Our target is S-adenosylmethionine decarboxylase proenzyme: MEYSTFGRHVAVDTWGVEFELLNDAQFLEAQLVEAAEACGATVMSVQSKQFEPQGATVLVLLSESHLSIHTYPERGFAAIDCYTCGETVDPQLAIDYLVSVLKPKKTYAKKLIRGLGELQVESPKCKLAELV

We start from this antibody Fv, each chain numbered sequentially: VH: QVQLVQSGAEMKKPGASVKVSCKASGYNFILSTIHWVRQAPGQGLEWMGWIIIIIDVINYAQKFQDWVTMTRDTSINTAYMELRLRSDDTAVYYCARKEYISRHNLLLDWGQGTLVTVSS VL: DIQMTQSPSFLSASVGDRVTITCRASQGIGNKLAWYQQKPGKAPKLLIYAASNLQRGVPSRFGGSGSGTEFTLTISSLQPEDFATYYCQQLLHRPHTFGPGTKVEIK

Predicted complex (target, then binder):
């Protein structure tokens, strides 16, 4: 078996999210860890920061790479990204979990295929490409 | 106060099905994952799998993959575990809630257990 | 699957004894290990999480240590209420397997 550099990287913008959810770093930390487990990733470590006067950042280190969120509660906005190496962990399940929890009014997403040469955006028929 | 209250004991024959319920209270059931664990008489604990309530995603231990079904009903805050019984499935079946404390997942809250007895 | 073993499977001890129970994982699990106490007819009770952290409300005579593949649960001075079966569980990879248990009986 040969090591692969293959990975999937999903970036998602969520709009219209409740202020209270986005301004709670401890809540977001718990939910990102749950999202990682939902997609079958292994959580290695977590860092989180509650900002003043509002906003939060959570970074989850995975054996398979990472999951993160950065929030702007005053705008109802969160930027989420999940990068996983290999073929066994699909970052889409982590994204699906977080979207279900945050209940945004709008989402915009792109998926990058990494490690195979020039960066490729996944086909328009992919569910991620249709999250607009 | 978090509580998980399970359905009562069952006596069944091999080949019958049993559906054990686990009713949750005292916390937000939607944002939880429920684990199922069984214990045969005089034996140790055996992890059967979990259900992630909000997205209805189930992960079974491979041993149970083909004959156990985990479901939930969010309108009544209840998780279910159904299995098609064989003669060696006599056990106490527990539900447990995964809780996130100090950056670690752990099984803090357990149901009281449901004894399922399989006899011919 | 990560296999978990415990030793001893059974021990007899007297009130006041120091008791040590060992748990071994078939591969490294970092500190993703919990210890439970179970009394007959009762659900398991969490004692230790993350290998060494004492759960709230658990007496300080209980302690946990170890990382990687080898872990211990120690009871520094055994009390009458401590006669029970003790299980470890790894929480790194699914299935989240339990050890086979260690029964502690009165001598």
């Amino acid at each position: 078996m040969e090591y692969s550099t293959f990975g999937r990287h999903v970036a998602v913008d969520t709009w219209g999210v409740e202020f209270e959810l986005l301004n709670d770093a401890q809540f977001l930390e718990a939910q990102l860890v749950e999202a990682a487990e939902a997609c079958g990733a292994t959580v290695m470590s977590v860092q989180s920061k509650q900002f003043e006067p509002q906003g939060a950042t959570v970074l989850v280190l995975l054996s398979e790479s990472h999951l993160s969120i950065h929030t702007y509660p005053e705008r109802g906005f969160a930027a989420i990204d999940c990068y996983t190496c290999g073929e066994t962990v699909d970052p889409q399940l982590a994204i699906d979990y977080l979207v279900s929890v945050l209940k945004p009014k709008k989402t915009y997403a792109k998926k990058l295929i990494r490690g195979l040469g020039e960066l490729q955006v996944e086909s328009p028929k992919c569910k991620l490409a249709e999250l607009v | 106060q978090v509580q998980l209250v399970q359905s009562g004991a069952e006596m069944k024959k091999p080949g019958a099905s049993v559906k054990v319920s686990c009713k949750a209270s005292g916390y937000n059931f939607i944002l939880s994952t429920i684990h199922w664990v069984r214990q045969a008489p005089g034996q140790g604990l055996e992890w059967m799998g979990w259900i992630i309530i909000i997205i209805d995603v189930i992960n079974y231990a491979q041993k149970f993959q083909d004959w156990v079904t985990m479901t939930r009903d969010t309108s009544i805050n209840t998780a279910y575990m159904e299995l098609r019984l064989r003669s060696d499935d006599t056990a106490v079946y527990y539900c447990a809630r995964k809780e996130y404390i100090s950056r670690h997942n752990l099984l803090l809250d357990w149901g009281q257990g449901t004894l399922v007895t399989v006899s011919s | 699957d990560i296999q978990m073993t415990q030793s001893p499977s059974f021990l007899s001890a007297s009130v006041g004894d120091r008791v040590t129970i060992t748990c071994r994982a078939s591969q490294g699990i970092g500190n993703k290990l919990a210890w439970y106490q179970q009394k007959p007819g009762k659900a398991p009770k969490l004692l230790i999480y993350a290998a060494s952290n004492l759960q709230r409300g658990v007496p300080s005579r209980f302690g946990g240590s170890g990382s990687g593949t080898e872990f211990t649960l120690t009871i520094s001075s055994l009390q009458p209420e401590d006669f029970a079966t003790y299980y470890c569980q790894q929480l790194l990879h699914r299935p989240h397997t339990f050890g086979p248990g260690t029964k502690v009986e009165i001598k």

Every structure and outcome here is a model's prediction, untested by experiment.

## Trial 1

Let's take heavy-chain Y100V and R103K first: predicted binding worsens sharply. In the starting design, Y100 lies against the target helix at E29, A30 and V33, while R103 forms a salt bridge with target E29 and hydrogen-bonds to S48 and the V46 backbone. The variant cannot be placed reliably, so we can only suspect that valine covers too little helix. The start remains our parent, the best design so far.

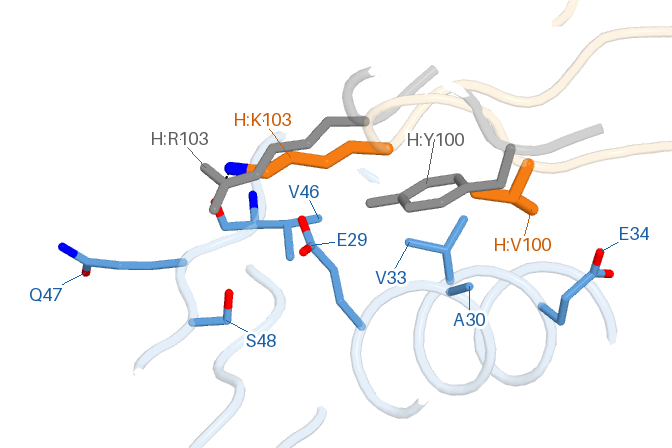
Heavy-chain Y100V and R103K, with old side chains gray, new ones orange, and target residues including E29, V33 and V46 blue. Only one of the repeated predictions is pictured each time, with dashes for its possible hydrogen bonds; some don't hold up in repeat predictions, and the text doesn't count them.

## Trial 2

Under heavy-chain L31V, I54L, Y100R and N105P, modelled binding is far worse. The parent's L31 and I54 cover the target patch around V101, and its N105 hydrogen-bonds to target E37. No dependable complex emerges. Losing the tyrosine or constraining CDR-H3 with proline could each contribute.

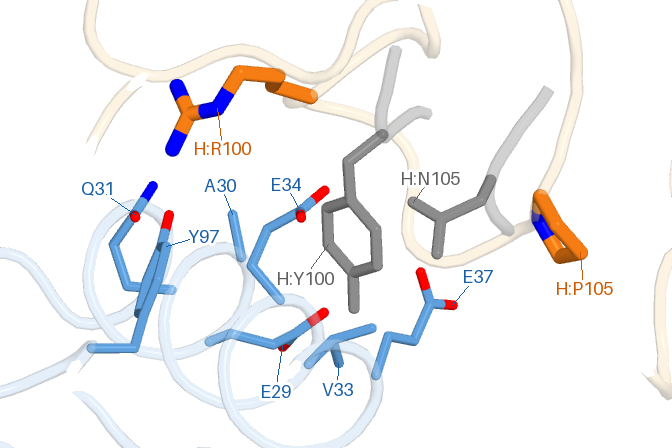
Heavy-chain Y100R and N105P, overlaid on the parent's pose, near target E29, V33 and E37.

## Trial 3

We set heavy-chain L31Y, I54T and R103K with light-chain K32Y against the parent, and find predicted binding far inferior. Light-chain K32 only grazes target V43, so disturbed hydrophobic packing around target V101 seems the likelier cause, though the variant's placement is uncertain.

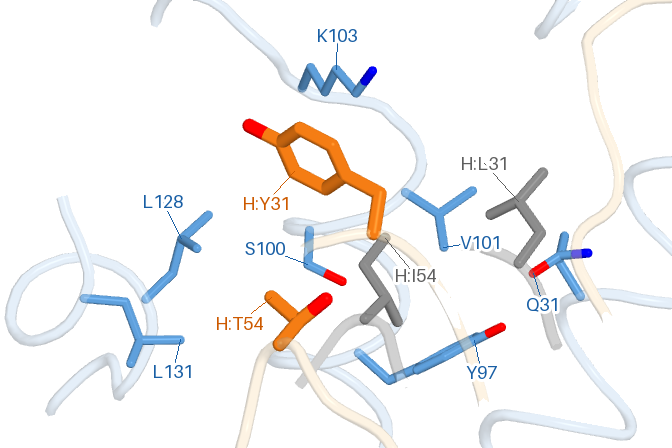
Heavy-chain I54T and L31Y near target Y97, S100 and V101.

## Trial 4

Adding heavy-chain L31Y and T33D should make binding much weaker. The parent's T33 hydrogen-bonds to target E34, which an aspartate would plausibly repel, and tyrosine may crowd target V101. We have no trustworthy geometry to check either idea.

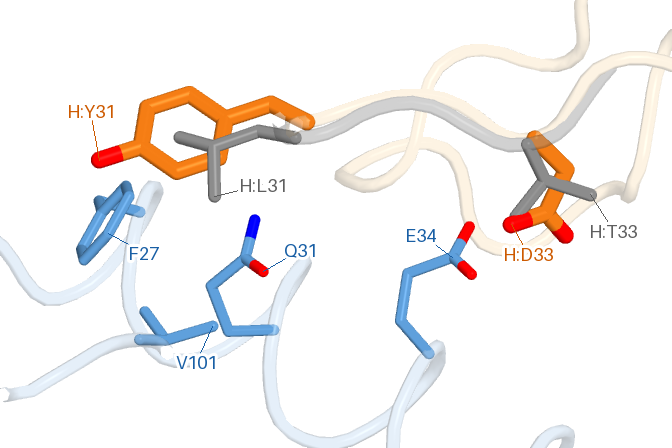
Heavy-chain L31Y and T33D, overlaid on the parent's pose, near target E34 and V101.

## Trial 5

Against the parent, heavy-chain L31T, T33I, R103Q and N105D likely lose heavily on binding. The new contacts are unresolved, but consider the charges: a positive one disappears beside target E29, and a negative one arrives beside E37. Neither seems suited to an acidic helix.

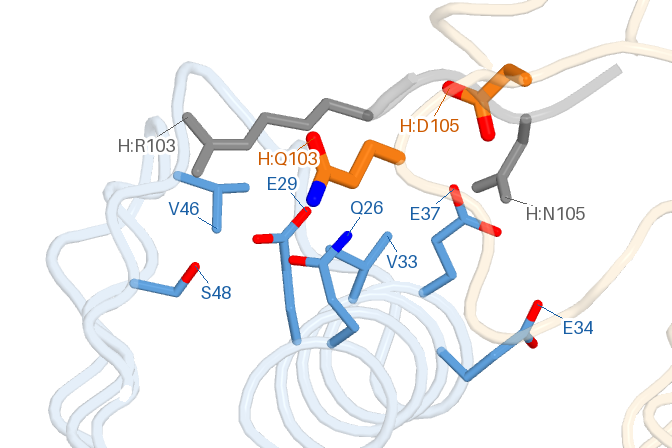
Heavy-chain R103Q and N105D, overlaid on the parent's pose, near target E29 and E37.

## Trial 6

Now it is heavy-chain E99V that we examine: predicted binding improves. Neither side chain keeps a contact with the target, so contacts don't explain this. Perhaps shedding a negative charge helps near an acidic surface, or valine steadies CDR-H3. This variant becomes the parent.

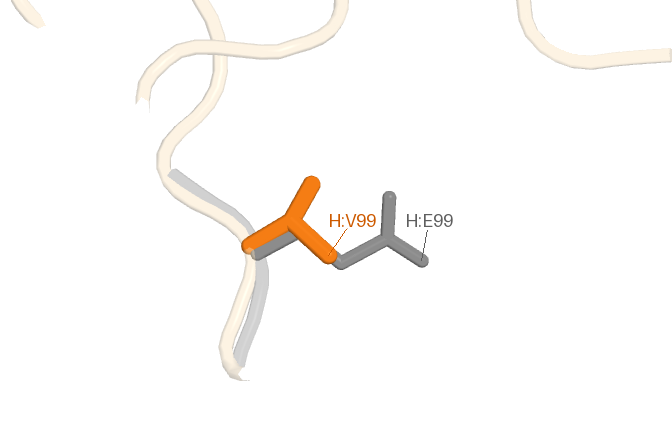
Heavy-chain E99V, with no target residue close enough to draw.

## Trial 7

Under heavy-chain T33Y, W50Y and I55E with light-chain R94H, computed binding is far worse. In the parent, heavy-chain W50 rests against target E37, and heavy-chain I55 against target Y97. The variant finds no convincing orientation. Charge on the hydrophobic patch, or a bulky ring beside target E34, might be responsible.

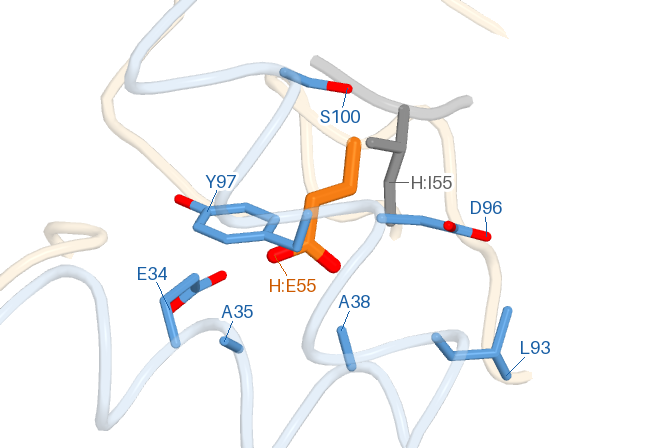
Heavy-chain I55E, overlaid on the parent's pose, near target A38, D96 and Y97.

## Trial 8

Compare heavy-chain T33V, I52K and R103S plus light-chain R94L with the parent, and predicted binding is about the same. Heavy-chain K52 keeps isoleucine's packing against target A38 and Y97 and adds salt bridges to E34 and E37. But valine gives up the hydrogen bond to target E34, serine offers only a hydrogen bond to target E29, and light-chain H93 loses target T42. Gains and losses may cancel. We keep the parent.

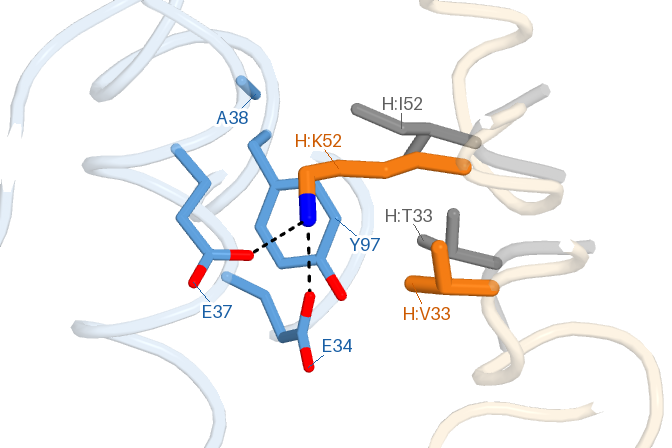
Heavy-chain I52K and T33V near target E34, E37, A38 and Y97.

## Trial 9

Adding heavy-chain R103K and light-chain K32N should make binding tighter. The new lysine retains the salt bridge to target E29 and the hydrogen bond to the V46 backbone, though polar contacts with target S48, E37 and T42 are lost across the interface. Light-chain position 32 has no lasting contact before or after. The contacts don't account for the gain, and we can't credit either mutation alone. Both go into the parent.

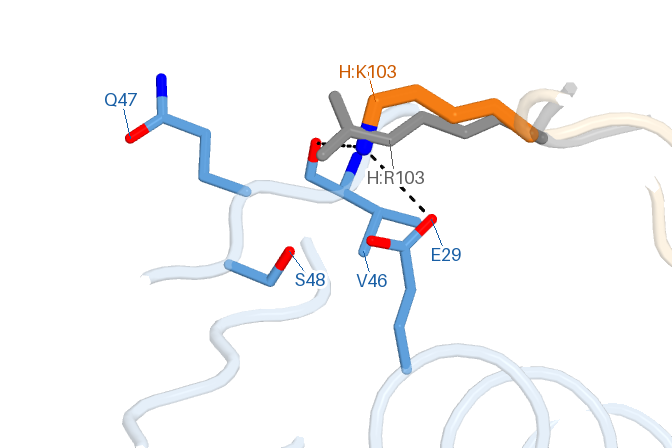
Heavy-chain R103K near target E29, V46, Q47 and S48.

## Trial 10

Against this parent, heavy-chain T33A and I54R with light-chain L92P and R94D likely lose badly on binding. The antibody sits differently: where isoleucine covers target Y97, S100 and V101, arginine instead reaches F27 and pairs with D24. Hydrogen bonds to target E34 and the G40 backbone vanish, and the new contacts apparently don't compensate.

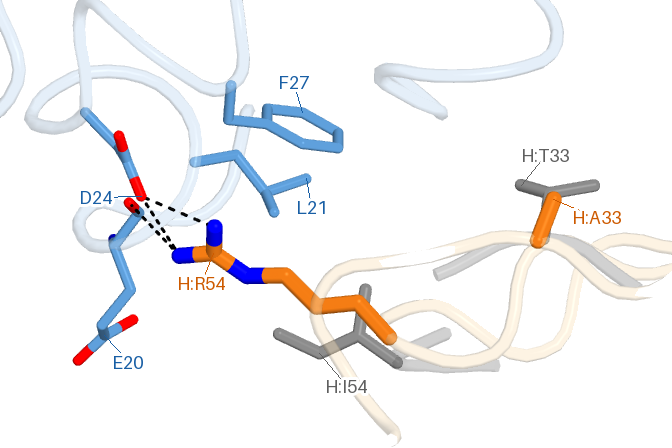
Heavy-chain I54R and T33A, with the parent overlaid on the new pose, and target E20, D24 and F27.

## Trial 11

Here we consider heavy-chain V57L, K98S, I101E and H104V: predicted binding worsens greatly. Serine cannot reproduce the salt bridge from heavy-chain K98 to target E34, and glutamate makes CDR-H3 more negative still. Charge is a reasonable suspect, although the modelled complex is too uncertain to say.

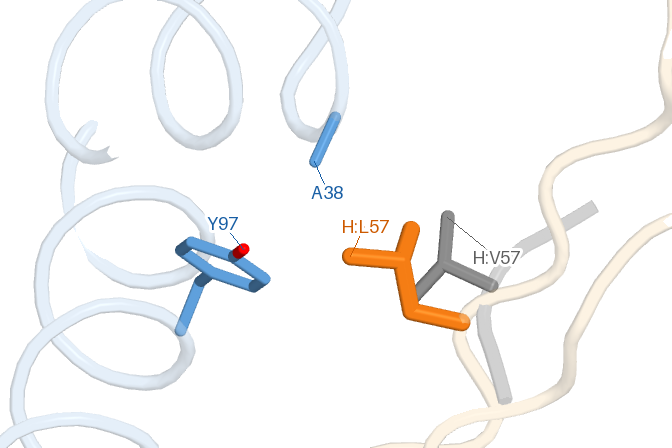
Heavy-chain V57L near target A38 and Y97.

## Trial 12

Under heavy-chain T33S, I55V and Y100I with light-chain R94K, expected binding is much worse. Valine still meets target Y97, and isoleucine still lies on the helix. But target E29 loses both its tyrosine contact and its salt bridge to heavy-chain K103, and hydrogen bonds to target E34 and G40 go too. Packing alone seems insufficient here.

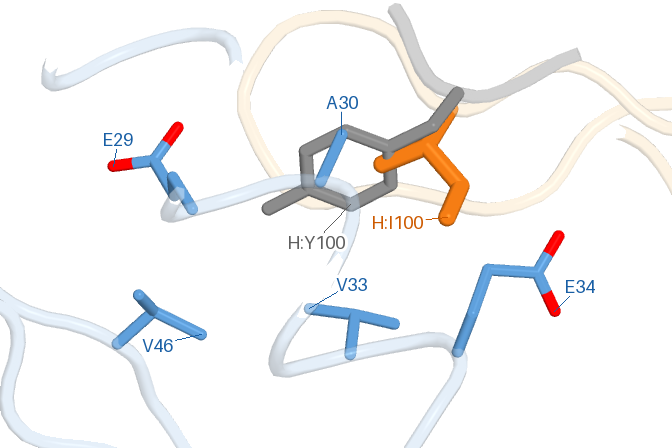
Heavy-chain Y100I near target E29, A30, V33 and E34.

## Trial 13

Set beside the parent, heavy-chain I54H, I55H and K98L with light-chain R94K give far inferior predicted binding. No reliable arrangement emerges. Polar histidines replace the isoleucines on target Y97, and leucine replaces the charge facing target E34, so both patches are plausibly mismatched.

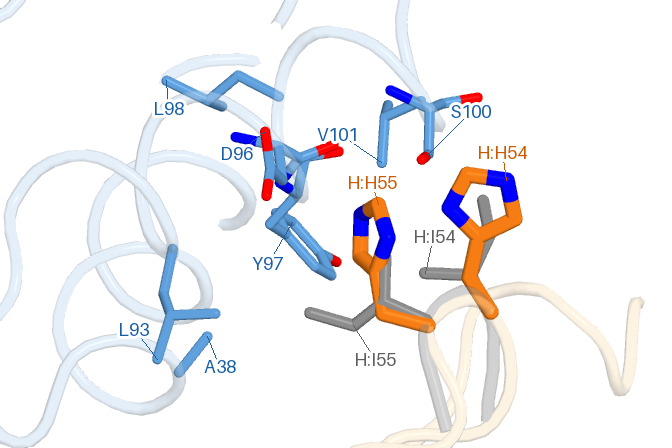
Heavy-chain I54H and I55H, overlaid on the parent's pose, near target Y97, S100 and V101.

## Trial 14

Adding light-chain G30L should leave binding about the same. Glycine makes no persistent contact, while leucine reaches M44 on a target strand. The pairing is chemically sensible, but apparently not enough alone, and the parent stays.

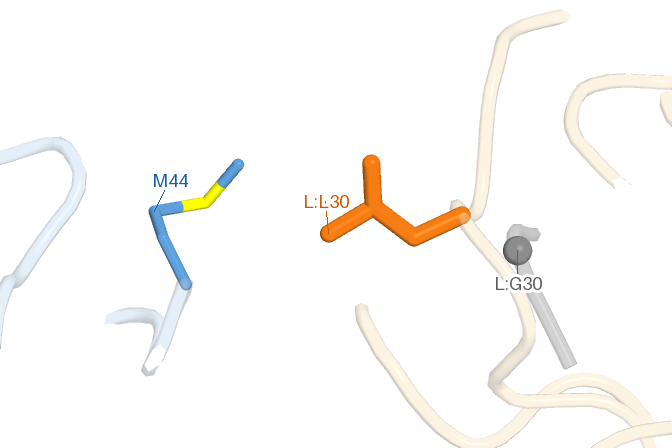
Light-chain G30L near target M44.

## Trial 15

Against the parent, heavy-chain V57L with light-chain G30L, L92F and H93D likely wins on binding. Heavy-chain L57 turns a glancing contact with target A38 into packing. Light-chain F92, where leucine only brushes target V43, covers target T42 and joins light-chain L30 on target M44. Light-chain D93 hydrogen-bonds to target T42, which histidine scarcely reaches, and heavy-chain W50 and light-chain H96 gain hydrogen bonds to target E37. Broader coverage probably helps, though the credit belongs to the whole set, which we carry forward.

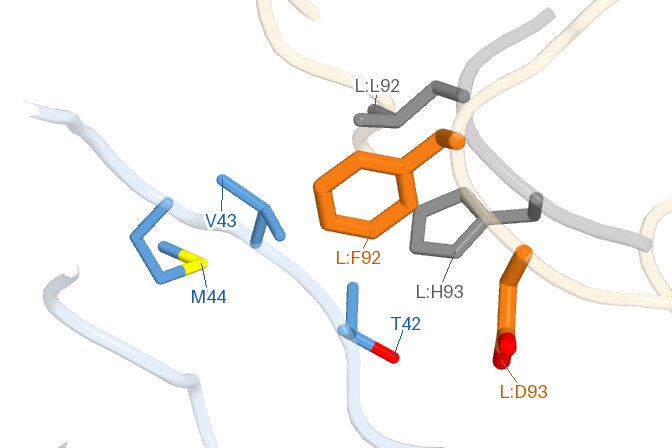
Light-chain L92F and H93D near target T42, V43 and M44.

## Trial 16

We turn to heavy-chain I55Y: predicted binding worsens sharply. Tyrosine keeps the packing against target Y97 and adds D96, so the contacts don't explain the loss. The site may prefer a compact, nonpolar side chain. We keep the parent.

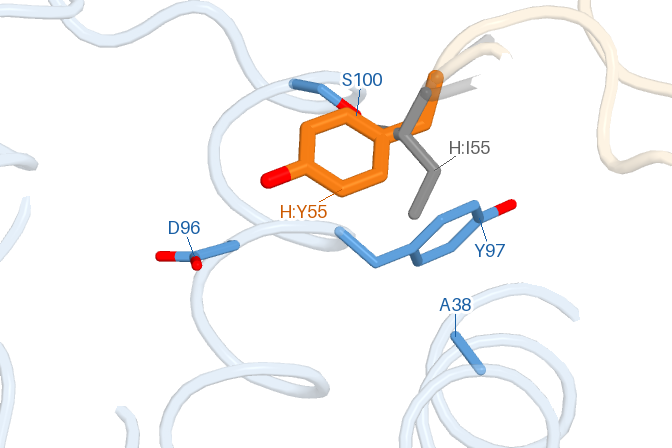
Heavy-chain I55Y near target A38, D96, Y97 and S100.

## What the target wants

The best design comes from trial 15 and is predicted to bind far better than the start. It carries heavy-chain V57L, E99V and R103K with light-chain G30L, K32N, L92F and H93D: VH: QVQLVQSGAEMKKPGASVKVSCKASGYNFILSTIHWVRQAPGQGLEWMGWIIIIIDLINYAQKFQDWVTMTRDTSINTAYMELRLRSDDTAVYYCARKVYISKHNLLLDWGQGTLVTVSS VL: DIQMTQSPSFLSASVGDRVTITCRASQGILNNLAWYQQKPGKAPKLLIYAASNLQRGVPSRFGGSGSGTEFTLTISSLQPEDFATYYCQQLFDRPHTFGPGTKVEIK

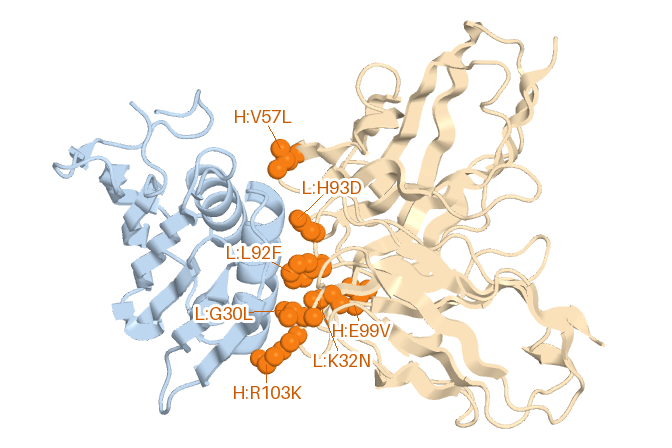
The whole final complex, target pale blue and antibody pale orange, with side chains that differ from the start as orange spheres.

So what do the predictions favor? Along the target's acidic helix, they favor positive charges and hydrogen-bond donors: heavy-chain K103 and aromatic Y100 at target E29, heavy-chain K98 and small T33 at target E34, and heavy-chain W50 with light-chain H96 at target E37. Just off the interface, heavy-chain position 99 does better as valine than as glutamate.

Over target A38, Y97 and V101, they favor aliphatic side chains, supplied by heavy-chain L31, I52, I54, I55 and L57, although lysine at 52 is tolerated in one combination. Around target T42 and M44, they favor hydrophobic light-chain L30 and F92 together with a hydrogen-bonding D93.

They argue directly against tyrosine at heavy-chain 55. More tentatively, since these mutations only come in groups, they argue against replacing heavy-chain L31, I54, K98 or Y100, and against placing acidic side chains opposite the target's glutamates.